# Fitting an antibody to a helix-turn-helix protein

This site asks a binder to handle two kinds of chemistry at once. One helix presents charged and polar side chains, which need partners in exchange for the water they lose. Beside it lies a patch of leucine, valine and tyrosine that offers mostly nonpolar surface.

The target is a helix-turn-helix domain-containing protein from Bacteroidales: MEVVIIEKKAFEALLADVATLMGKVNVLSRKCNDRRLSNWLDGEDVCRMLRISPRTLQTLRDNRLIACSQINRKFFYKPEEVERILPLVDCYRPKNET

The starting binder is an antibody Fv, with heavy and light variable domains: VH: DVKLQESGGGLVQPGGSLKLSCAASGFIFSKFDMSWVRQTPEKRLEWVAYISSDGGNTYYPDTVKGRFTISRDNAKNTLYLQMNSLKEDTAMYYCAREVLDLGHGVILDVWGAGTTVTVSS VL: DIQMTQSPSSLSASLGGKVTITCKASQDIRKYLAWYQHKPGKGPRLLIHYASDLLPGIPSRFSGSGSGRDYSFSISNLEPEDIATYYCLQDYDDFTFGGGTKLEIK

Structure prediction before any mutation:
């Protein structure tokens, strides 16, 4: 069996470095979670931007025609998905509703 | 010609079960969401079930949730409604095709002629 | 659920005349409203969607209008084939129907 002998001060410095790294990982993890949600749109936003009904958005979602993520019972959408669909909605928009 | 034809209606006792069918022709059935709508004896129309085009999503109003099950067989171009624990469910039952007119809404553009379900004690 | 109040519940009118039916929604439905004709022994027939847009093949004597919560449907130059029950449907959210209007021609 192999044993390693480490100076007490060196061991305490290593523990301090690990604690520092853990703190940095926690800060980055929180920033990633906040970033992930800060850019996302809810269904009301999507309906307003695309000028569609909630029922239409349900059809798009249920047929996988718009990508979304569900958190609890609420759906969220990336802005790039809205931009991808917007030209299709513009093609079908009634003449008198501009 | 786009056509929907319901079948399987009949007389059932309270608490009984019945399975309705809806045969589709003249369109690519697997590309369309479908709904069941019923007309009560009072002539009111009530939506009772929805199914997405691939069958992966279903929705029901509270009045039938847990008792009715909508399903589809896209290989047979057939829509189904399994109705269990029947009670105040006497109505004419219609299947209807849903069409997305993006920007103009989701509409029930084609309906069958209906099949009658009578629940009598 | 969005409640649809349809008026009147029944109508009687003369051939060649004009009738108007109204639907009021319990909230703003942004013109997501359709009108159906229903005759006994047949399925409902879609006439108008998005408040005012006639479907292909529907005669121009049928018309619809409205916005917000208040919607109207009219039939001009009434014909015997127009004897039916008419329903509005909101498709803004989960489908709900008006109570219907039975049209008779005297």
């Amino acid at each position: 069996m192999e044993v390693v002998i480490i100076e007490k001060k060196a061991f305490e410095a290593l523990l301090a470095d690990v604690a520092t790294l853990m703190g940095k990982v926690n800060v980055l993890s929180r920033k990633c979670n906040d970033r992930r949600l800060s850019n996302w749109l809810d269904g009301e936003d999507v309906c307003r931007m695309l000028r569609i009904s909630p029922r239409t958005l349900q059809t798009l979602r249920d047929n996988r025609l718009i990508a979304c993520s569900q958190i609890n019972r609420k759906f969220f959408y990336k802005p790039e998905e809205v931009e991808r669909i917007l030209p299709l909605v513009d093609c079908y928009r009634p003449k008198n509703e501009t | 010609d786009v056509k929907l034809q319901e079948s399987g209606g009949g007389l059932v006792q309270p608490g009984g079960s019945l399975k309705l069918s809806c045969a589709a022709s003249g369109f690519i059935f697997s590309k369309f969401d479908m709904s069941w709508v019923r007309q009560t004896p009072e002539k009111r129309l009530e939506w009772v079930a929805y199914i997405s085009s691939d069958g992966g999503n279903t929705y029901y109003p509270d009045t039938v949730k847990g008792r009715f099950t909508i399903s589809r067989d896209n290989a047979k171009n057939t829509l189904y409604l399994q109705m269990n624990s029947l009670k105040e469910d006497t109505a004419m039952y219609y299947c209807a095709r849903e069409v997305l007119d993006l920007g103009h809404g989701v509409i029930l553009d084609v309906w069958g002629a209906g099949t009658t379900v009578t629940v009598s004690s | 659920d969005i409640q649809m109040t349809q008026s009147p519940s029944s109508l009687s009118a003369s051939l060649g005349g004009k009738v108007t039916i109204t639907c009021k929604a319990s909230q703003d439905i942004r013109k997501y409203l359709a009108w159906y004709q229903h005759k006994p022994g047949k399925g409902p027939r879609l006439l108008i969607h998005y408040a005012s847009d006639l479907l292909p093949g529907i005669p121009s004597r049928f018309s619809g209008s409205g916005s917000g919560r208040d919607y109207s449907f009219s039939i001009s130059n009434l014909e015997p084939e127009d004897i039916a029950t008419y329903y509005c449907l909101q498709d803004y959210d989960d489908f709900t129907f008006g109570g219907g209007t039975k049209l008779e021609i005297k």

Residues are numbered sequentially along each chain, not by an antibody scheme. Every structure and outcome here is computed, and none is measured.

At the start, heavy loop CDR-H2 meets target D62 and N63, heavy E98 pairs with target R55, and CDR-H3 reaches the nonpolar patch. Each trial makes swaps in the template, the best design so far, and is compared with it.

## Trial 1: heavy Y50→I, S52→D, L100→I; light F95→G

The variant is inferior by the score. Heavy Y50 (CDR-H2) and light F95 (CDR-L3) normally rest against target R55, heavy L100 (CDR-H3) covers target T56 and T59, and heavy S52 (CDR-H2) grazes target D62. Losing two rings and placing acid near acid could both hurt, but no reliable pose emerges to test this.

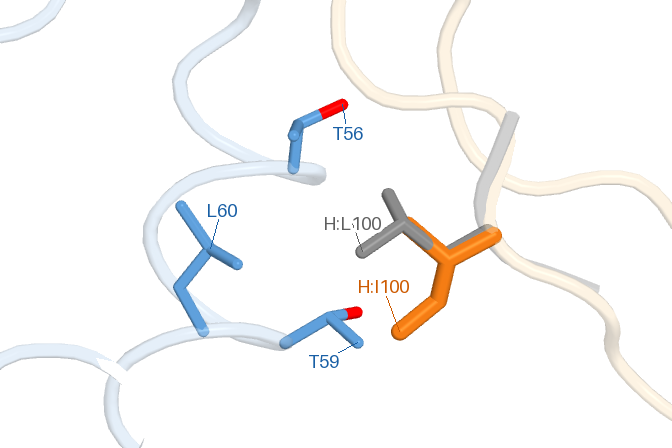
Heavy L100→I overlaid on the template's pose near target T56, T59 and L60, with the old side chain gray, the new one orange and target residues blue. Only one of the repeated predictions is pictured each time, with dashes for its possible hydrogen bonds; the text counts only contacts that most of the models share.

## Trial 2: heavy L100→E, L102→Q; light Y92→K, D94→E

These swaps are predicted to impair binding. In the template, heavy L102 sits on target L60, L88, V89 and Y92, while light Y92 (CDR-L3) lies along target S53 to R55. Polar replacements for the two CDR-H3 leucines plausibly suit their surroundings poorly, though the variant's placement is uncertain.

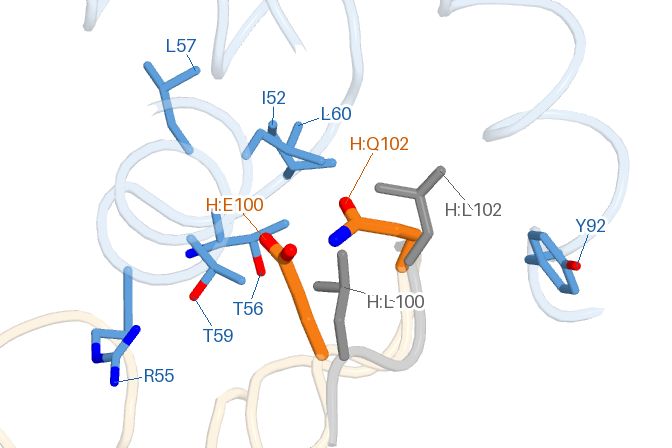
Heavy L102→Q and L100→E overlaid on the template's pose, near target T56, T59, L60 and Y92.

## Trial 3: heavy N57→H, Y59→Q, L102→V; light K31→D

The score is about level, so the template stays. The shorter heavy V102 keeps only target V89. In CDR-H2, heavy H57 and Q59 give up hydrogen bonds to target D62, but heavy Q59 bonds to target Q58 and heavy Y50 picks up target D62. Gains may offset losses.

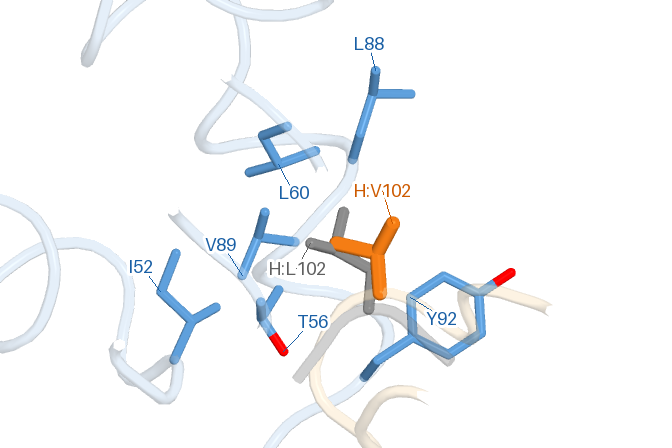
Heavy L102→V among target L60, L88, V89 and Y92.

## Trial 4: heavy E98→M, G103→A; light Y32→H

The modelled interface deteriorates. Methionine cannot replace the salt bridge from heavy E98 (CDR-H3) to target R55. Light Y32 (CDR-L1) had bonded to the backbone of target R51 and leaned on target I52 and S53. Without a dependable pose, the blame cannot be assigned.

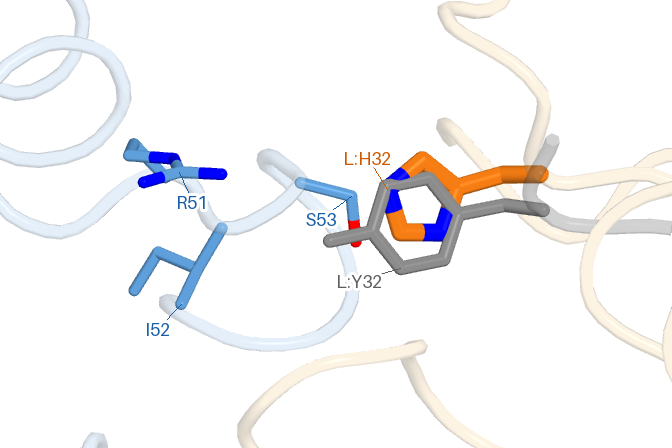
Light Y32→H beside target R51, I52 and S53.

## Trial 5: heavy S53→I, N57→R, L102→W, H104→L

This combination is superior by the score and becomes the template. Heavy R57 trades a backbone hydrogen bond for a salt bridge with target D62. Heavy I53 (CDR-H2) lies against target N63 and bonds to it through its own backbone. Heavy W102 spreads a larger ring over the leucine's four partners, while heavy L104 (CDR-H3) keeps target P94 but loses a hydrogen bond to target Y92. Charge pairing and greater burial probably help, though no swap is isolated.

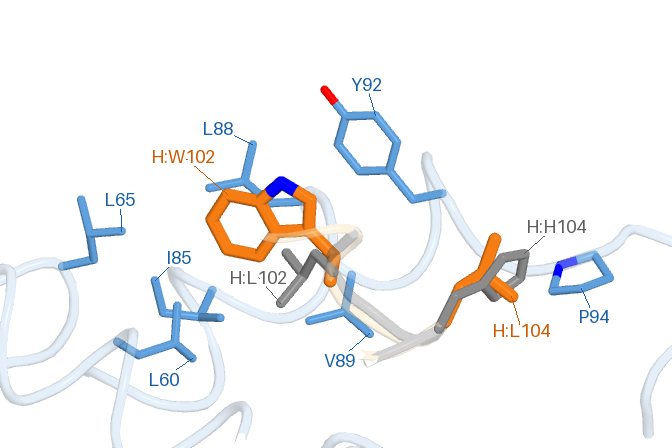
Heavy L102→W and H104→L near target L60, L88, V89, Y92 and P94.

## Trial 6: heavy S52→G

Alone, this swap is predicted to impair binding. The serine only brushes target D62 and N63, so lost contacts explain little, and the new pose is unreliable. Glycine may leave CDR-H2 too flexible.

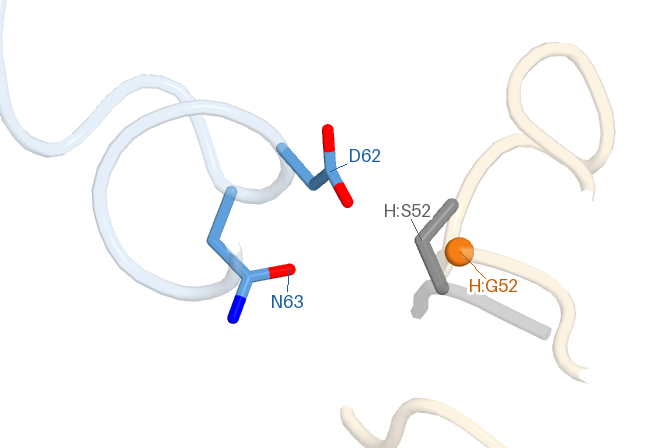
Heavy S52→G beside target D62 and N63.

## Trial 7: heavy S52→N

The modelled interface improves, and asparagine joins the template. Heavy N52 hydrogen-bonds to target N63 and the backbone of target D62. Its neutral amide appears to span a gap that serine leaves open.

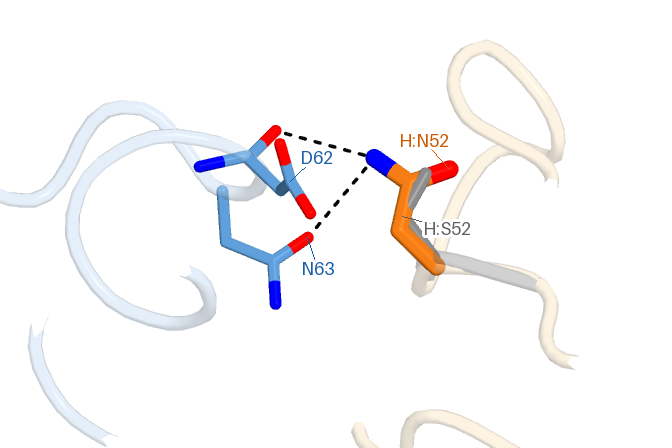
Heavy S52→N beside target D62 and N63.

## Trial 8: heavy D101→L; light D53→E, D93→E

The trio is predicted to improve binding and is carried forward. In CDR-H3, heavy L101 settles against target Y92, which the aspartate hardly reached, and heavy L104 joins it. Heavy Y50 also gains contact with target R55. Light E53 (CDR-L2) and E93 (CDR-L3) only skim the target, making the leucine the likeliest contributor, though it is not tested alone.

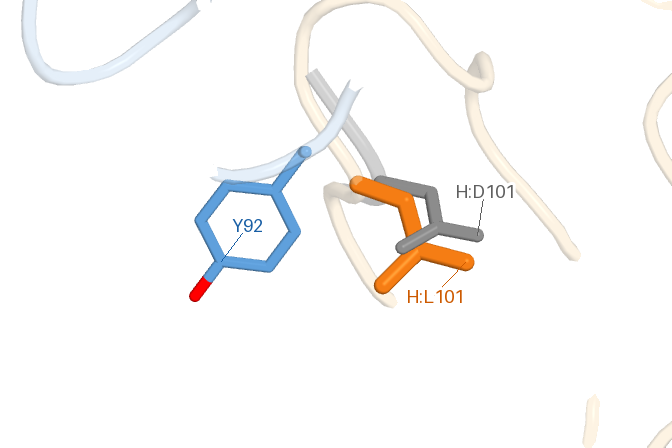
Heavy D101→L next to target Y92.

## Trial 9: heavy W102→L, L104→G; light K31→G

The modelled interface deteriorates sharply. Heavy W102 had covered target L60, I85, L88, V89 and Y92. Now the pose shifts, heavy L102 meets target R93 instead, and heavy G104 leaves target Y92 and P94. Shrinking both side chains seems to unseat CDR-H3. Light position 31 (CDR-L1) makes no lasting contact either way.

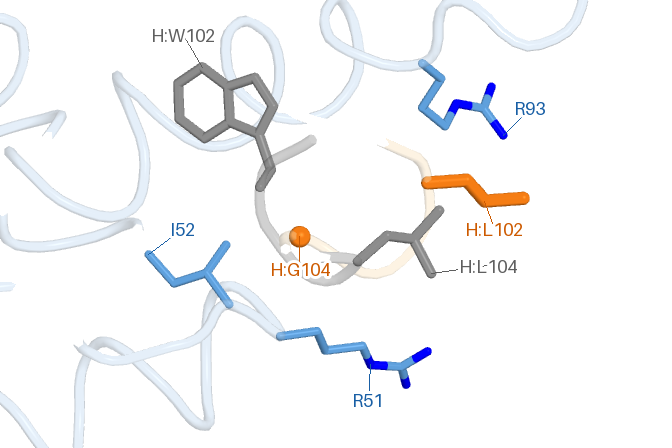
Heavy W102→L and L104→G near target R51, I52 and R93, with the old binder overlaid on the new pose.

## Trial 10: heavy G103→R

By the score little changes, and glycine stays. The CDR-H3 arginine gains a salt bridge to target D90 and a hydrogen bond to the backbone of target L50. However, it approaches positively charged target R51, and heavy L104 loses target Y92. These effects may cancel.

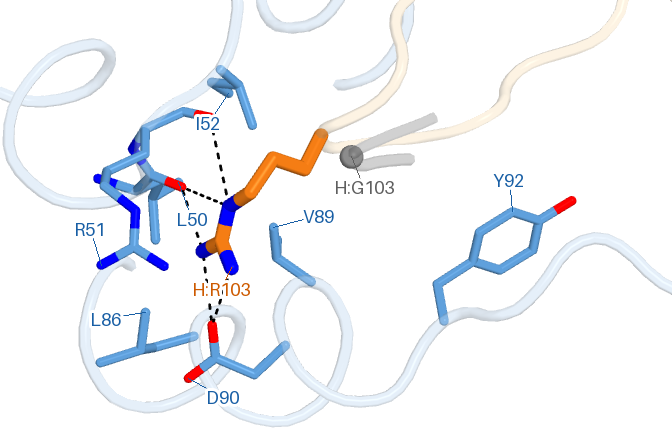
Heavy G103→R near target L50, R51, V89 and D90.

## Trial 11: heavy I53→K, R57→N, W102→L

The result is inferior by the score. Heavy K53 loses the bond to target N63, and heavy N57 lacks the salt bridge to target D62. Heavy L102 keeps only target L60, L88 and V89, and heavy L101 and L104 both leave target Y92. New hydrogen bonds to target R93 apparently fail to compensate.

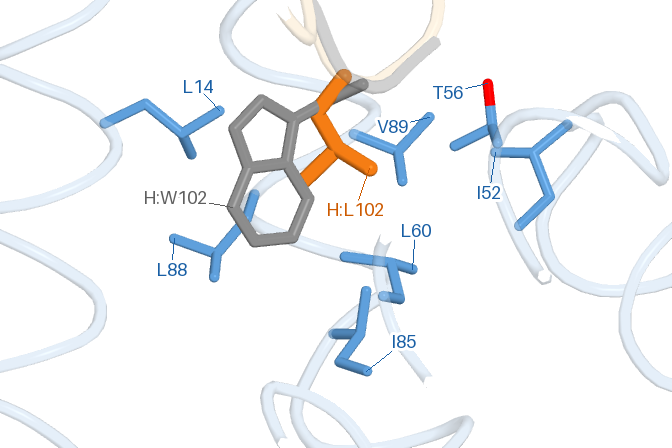
Heavy W102→L near target L60, I85, L88 and V89, with the old binder overlaid on the new pose.

## Trial 12: heavy G105→E

This single CDR-H3 swap is predicted to impair binding severely. Both residues merely graze target T56, yet the pose moves: heavy L100 loses target T56 and T59, and heavy I53 loses its bond to target N63. The loop may depend on glycine's small size or backbone freedom.

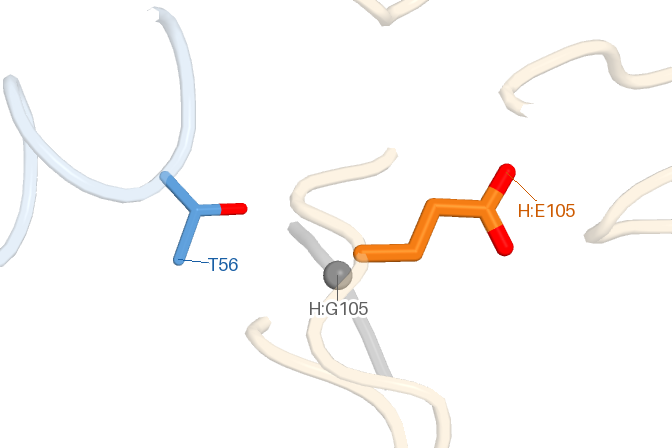
Heavy G105→E beside target T56.

## Trial 13: heavy N52→H, L104→I; light R30→F, Y92→D

The variant is far inferior by the score. The swaps disturb the heavy N52 hydrogen bonds, the nonpolar contacts of heavy L104 and light Y92, and a bond from light R30 (CDR-L1) to the backbone of target I52. No trustworthy pose shows which matters most.

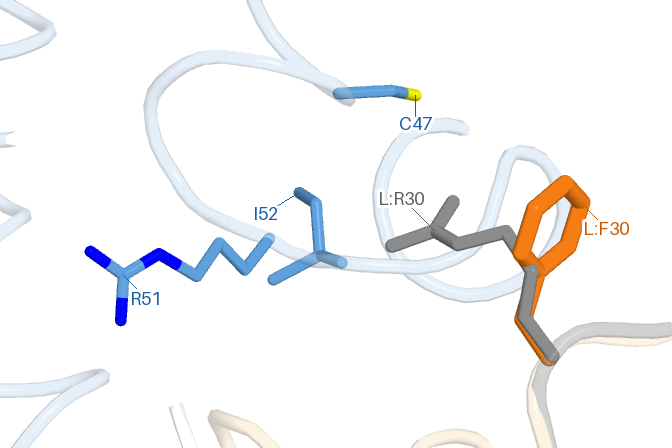
Light R30→F overlaid on the template's pose, near target C47, R51 and I52.

## Trial 14: heavy I53→L, D54→N, V106→G

Here the modelled interface deteriorates. Neutralizing heavy D54 (CDR-H2) removes a salt bridge to target R64. Heavy L53 still touches target N63 but loses the hydrogen bond, and heavy G106 (CDR-H3) gives up valine's hold on target R55. Even similar-looking replacements can shed useful contacts.

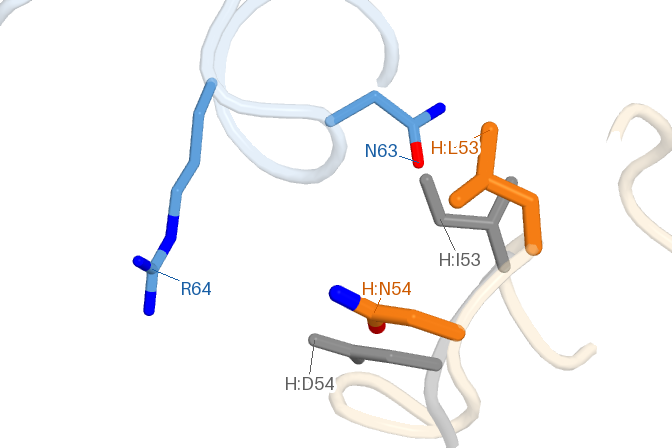
Heavy I53→L and D54→N near target N63 and R64.

## Trial 15: heavy I53→Y, G103→V; light Y50→L, F95→T

Predicted binding is strongly impaired. Leucine cannot make the hydrogen bond from light Y50 (CDR-L2) to target E97, and the bulkier heavy residues might crowd their loops. With the pose unresolved, these explanations remain tentative.

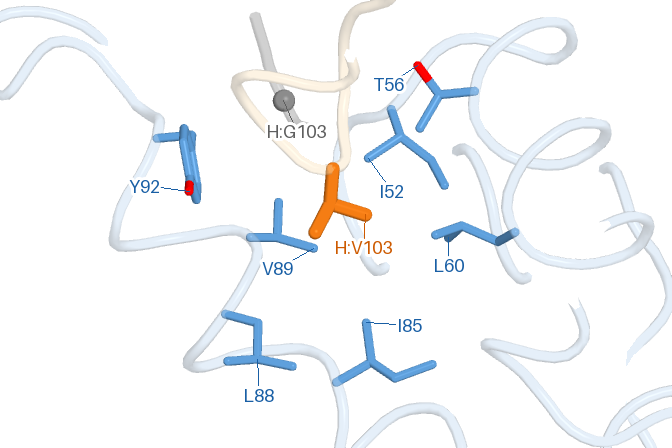
Heavy G103→V overlaid on the template's pose, near target I52, V89 and Y92.

## Trial 16: heavy Y59→N, E98→K, V106→P

By the score, this variant is greatly inferior. Heavy K98 bonds to target T59 but puts a positive charge beside target R55, where glutamate made a salt bridge. Heavy N59 loses target Q58 and D62, while heavy P106 keeps contact with target R55. The charge reversal is a likely culprit, though not isolated.

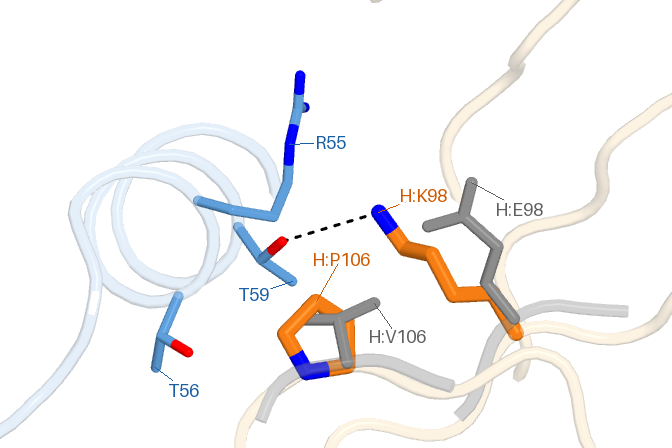
Heavy V106→P and E98→K near target R55, T56 and T59.

## The final design

The best design is the template from trial 8, which also carries the swaps from trials 5 and 7. It is far superior to the start by the score, and its predicted interface is moderately confident.

Its sequence: VH: DVKLQESGGGLVQPGGSLKLSCAASGFIFSKFDMSWVRQTPEKRLEWVAYINIDGGRTYYPDTVKGRFTISRDNAKNTLYLQMNSLKEDTAMYYCAREVLLWGLGVILDVWGAGTTVTVSS VL: DIQMTQSPSSLSASLGGKVTITCKASQDIRKYLAWYQHKPGKGPRLLIHYASELLPGIPSRFSGSGSGRDYSFSISNLEPEDIATYYCLQDYEDFTFGGGTKLEIK

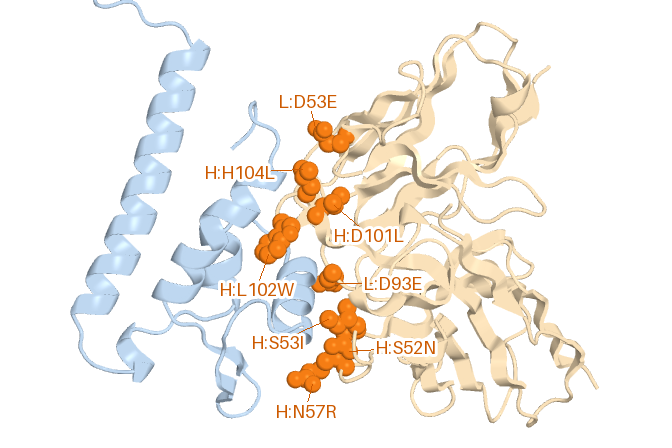
The final complex, with the target pale blue, the binder pale orange and side chains changed from the start as orange spheres.

## What this target wants

On the nonpolar patch, the predictions favor a large aromatic at heavy 102, with leucines at heavy 101 and 104 around target Y92. Heavy L100 covers the neighboring threonines.

Along the polar helix, they favor matched partners: heavy E98 for target R55, heavy R57 for target D62 and heavy D54 for target R64. An amide at heavy 52 is the best-isolated gain, with heavy I53 and Y59 alongside it. Light Y32, Y50 and Y92 line the rim.

The models argue against glycine at heavy 52, glutamate in place of heavy G105 and, less directly, positive charge facing target R55 or polar residues at heavy 100 and 102. An extra salt bridge may bring no predicted gain when it also puts like charges together.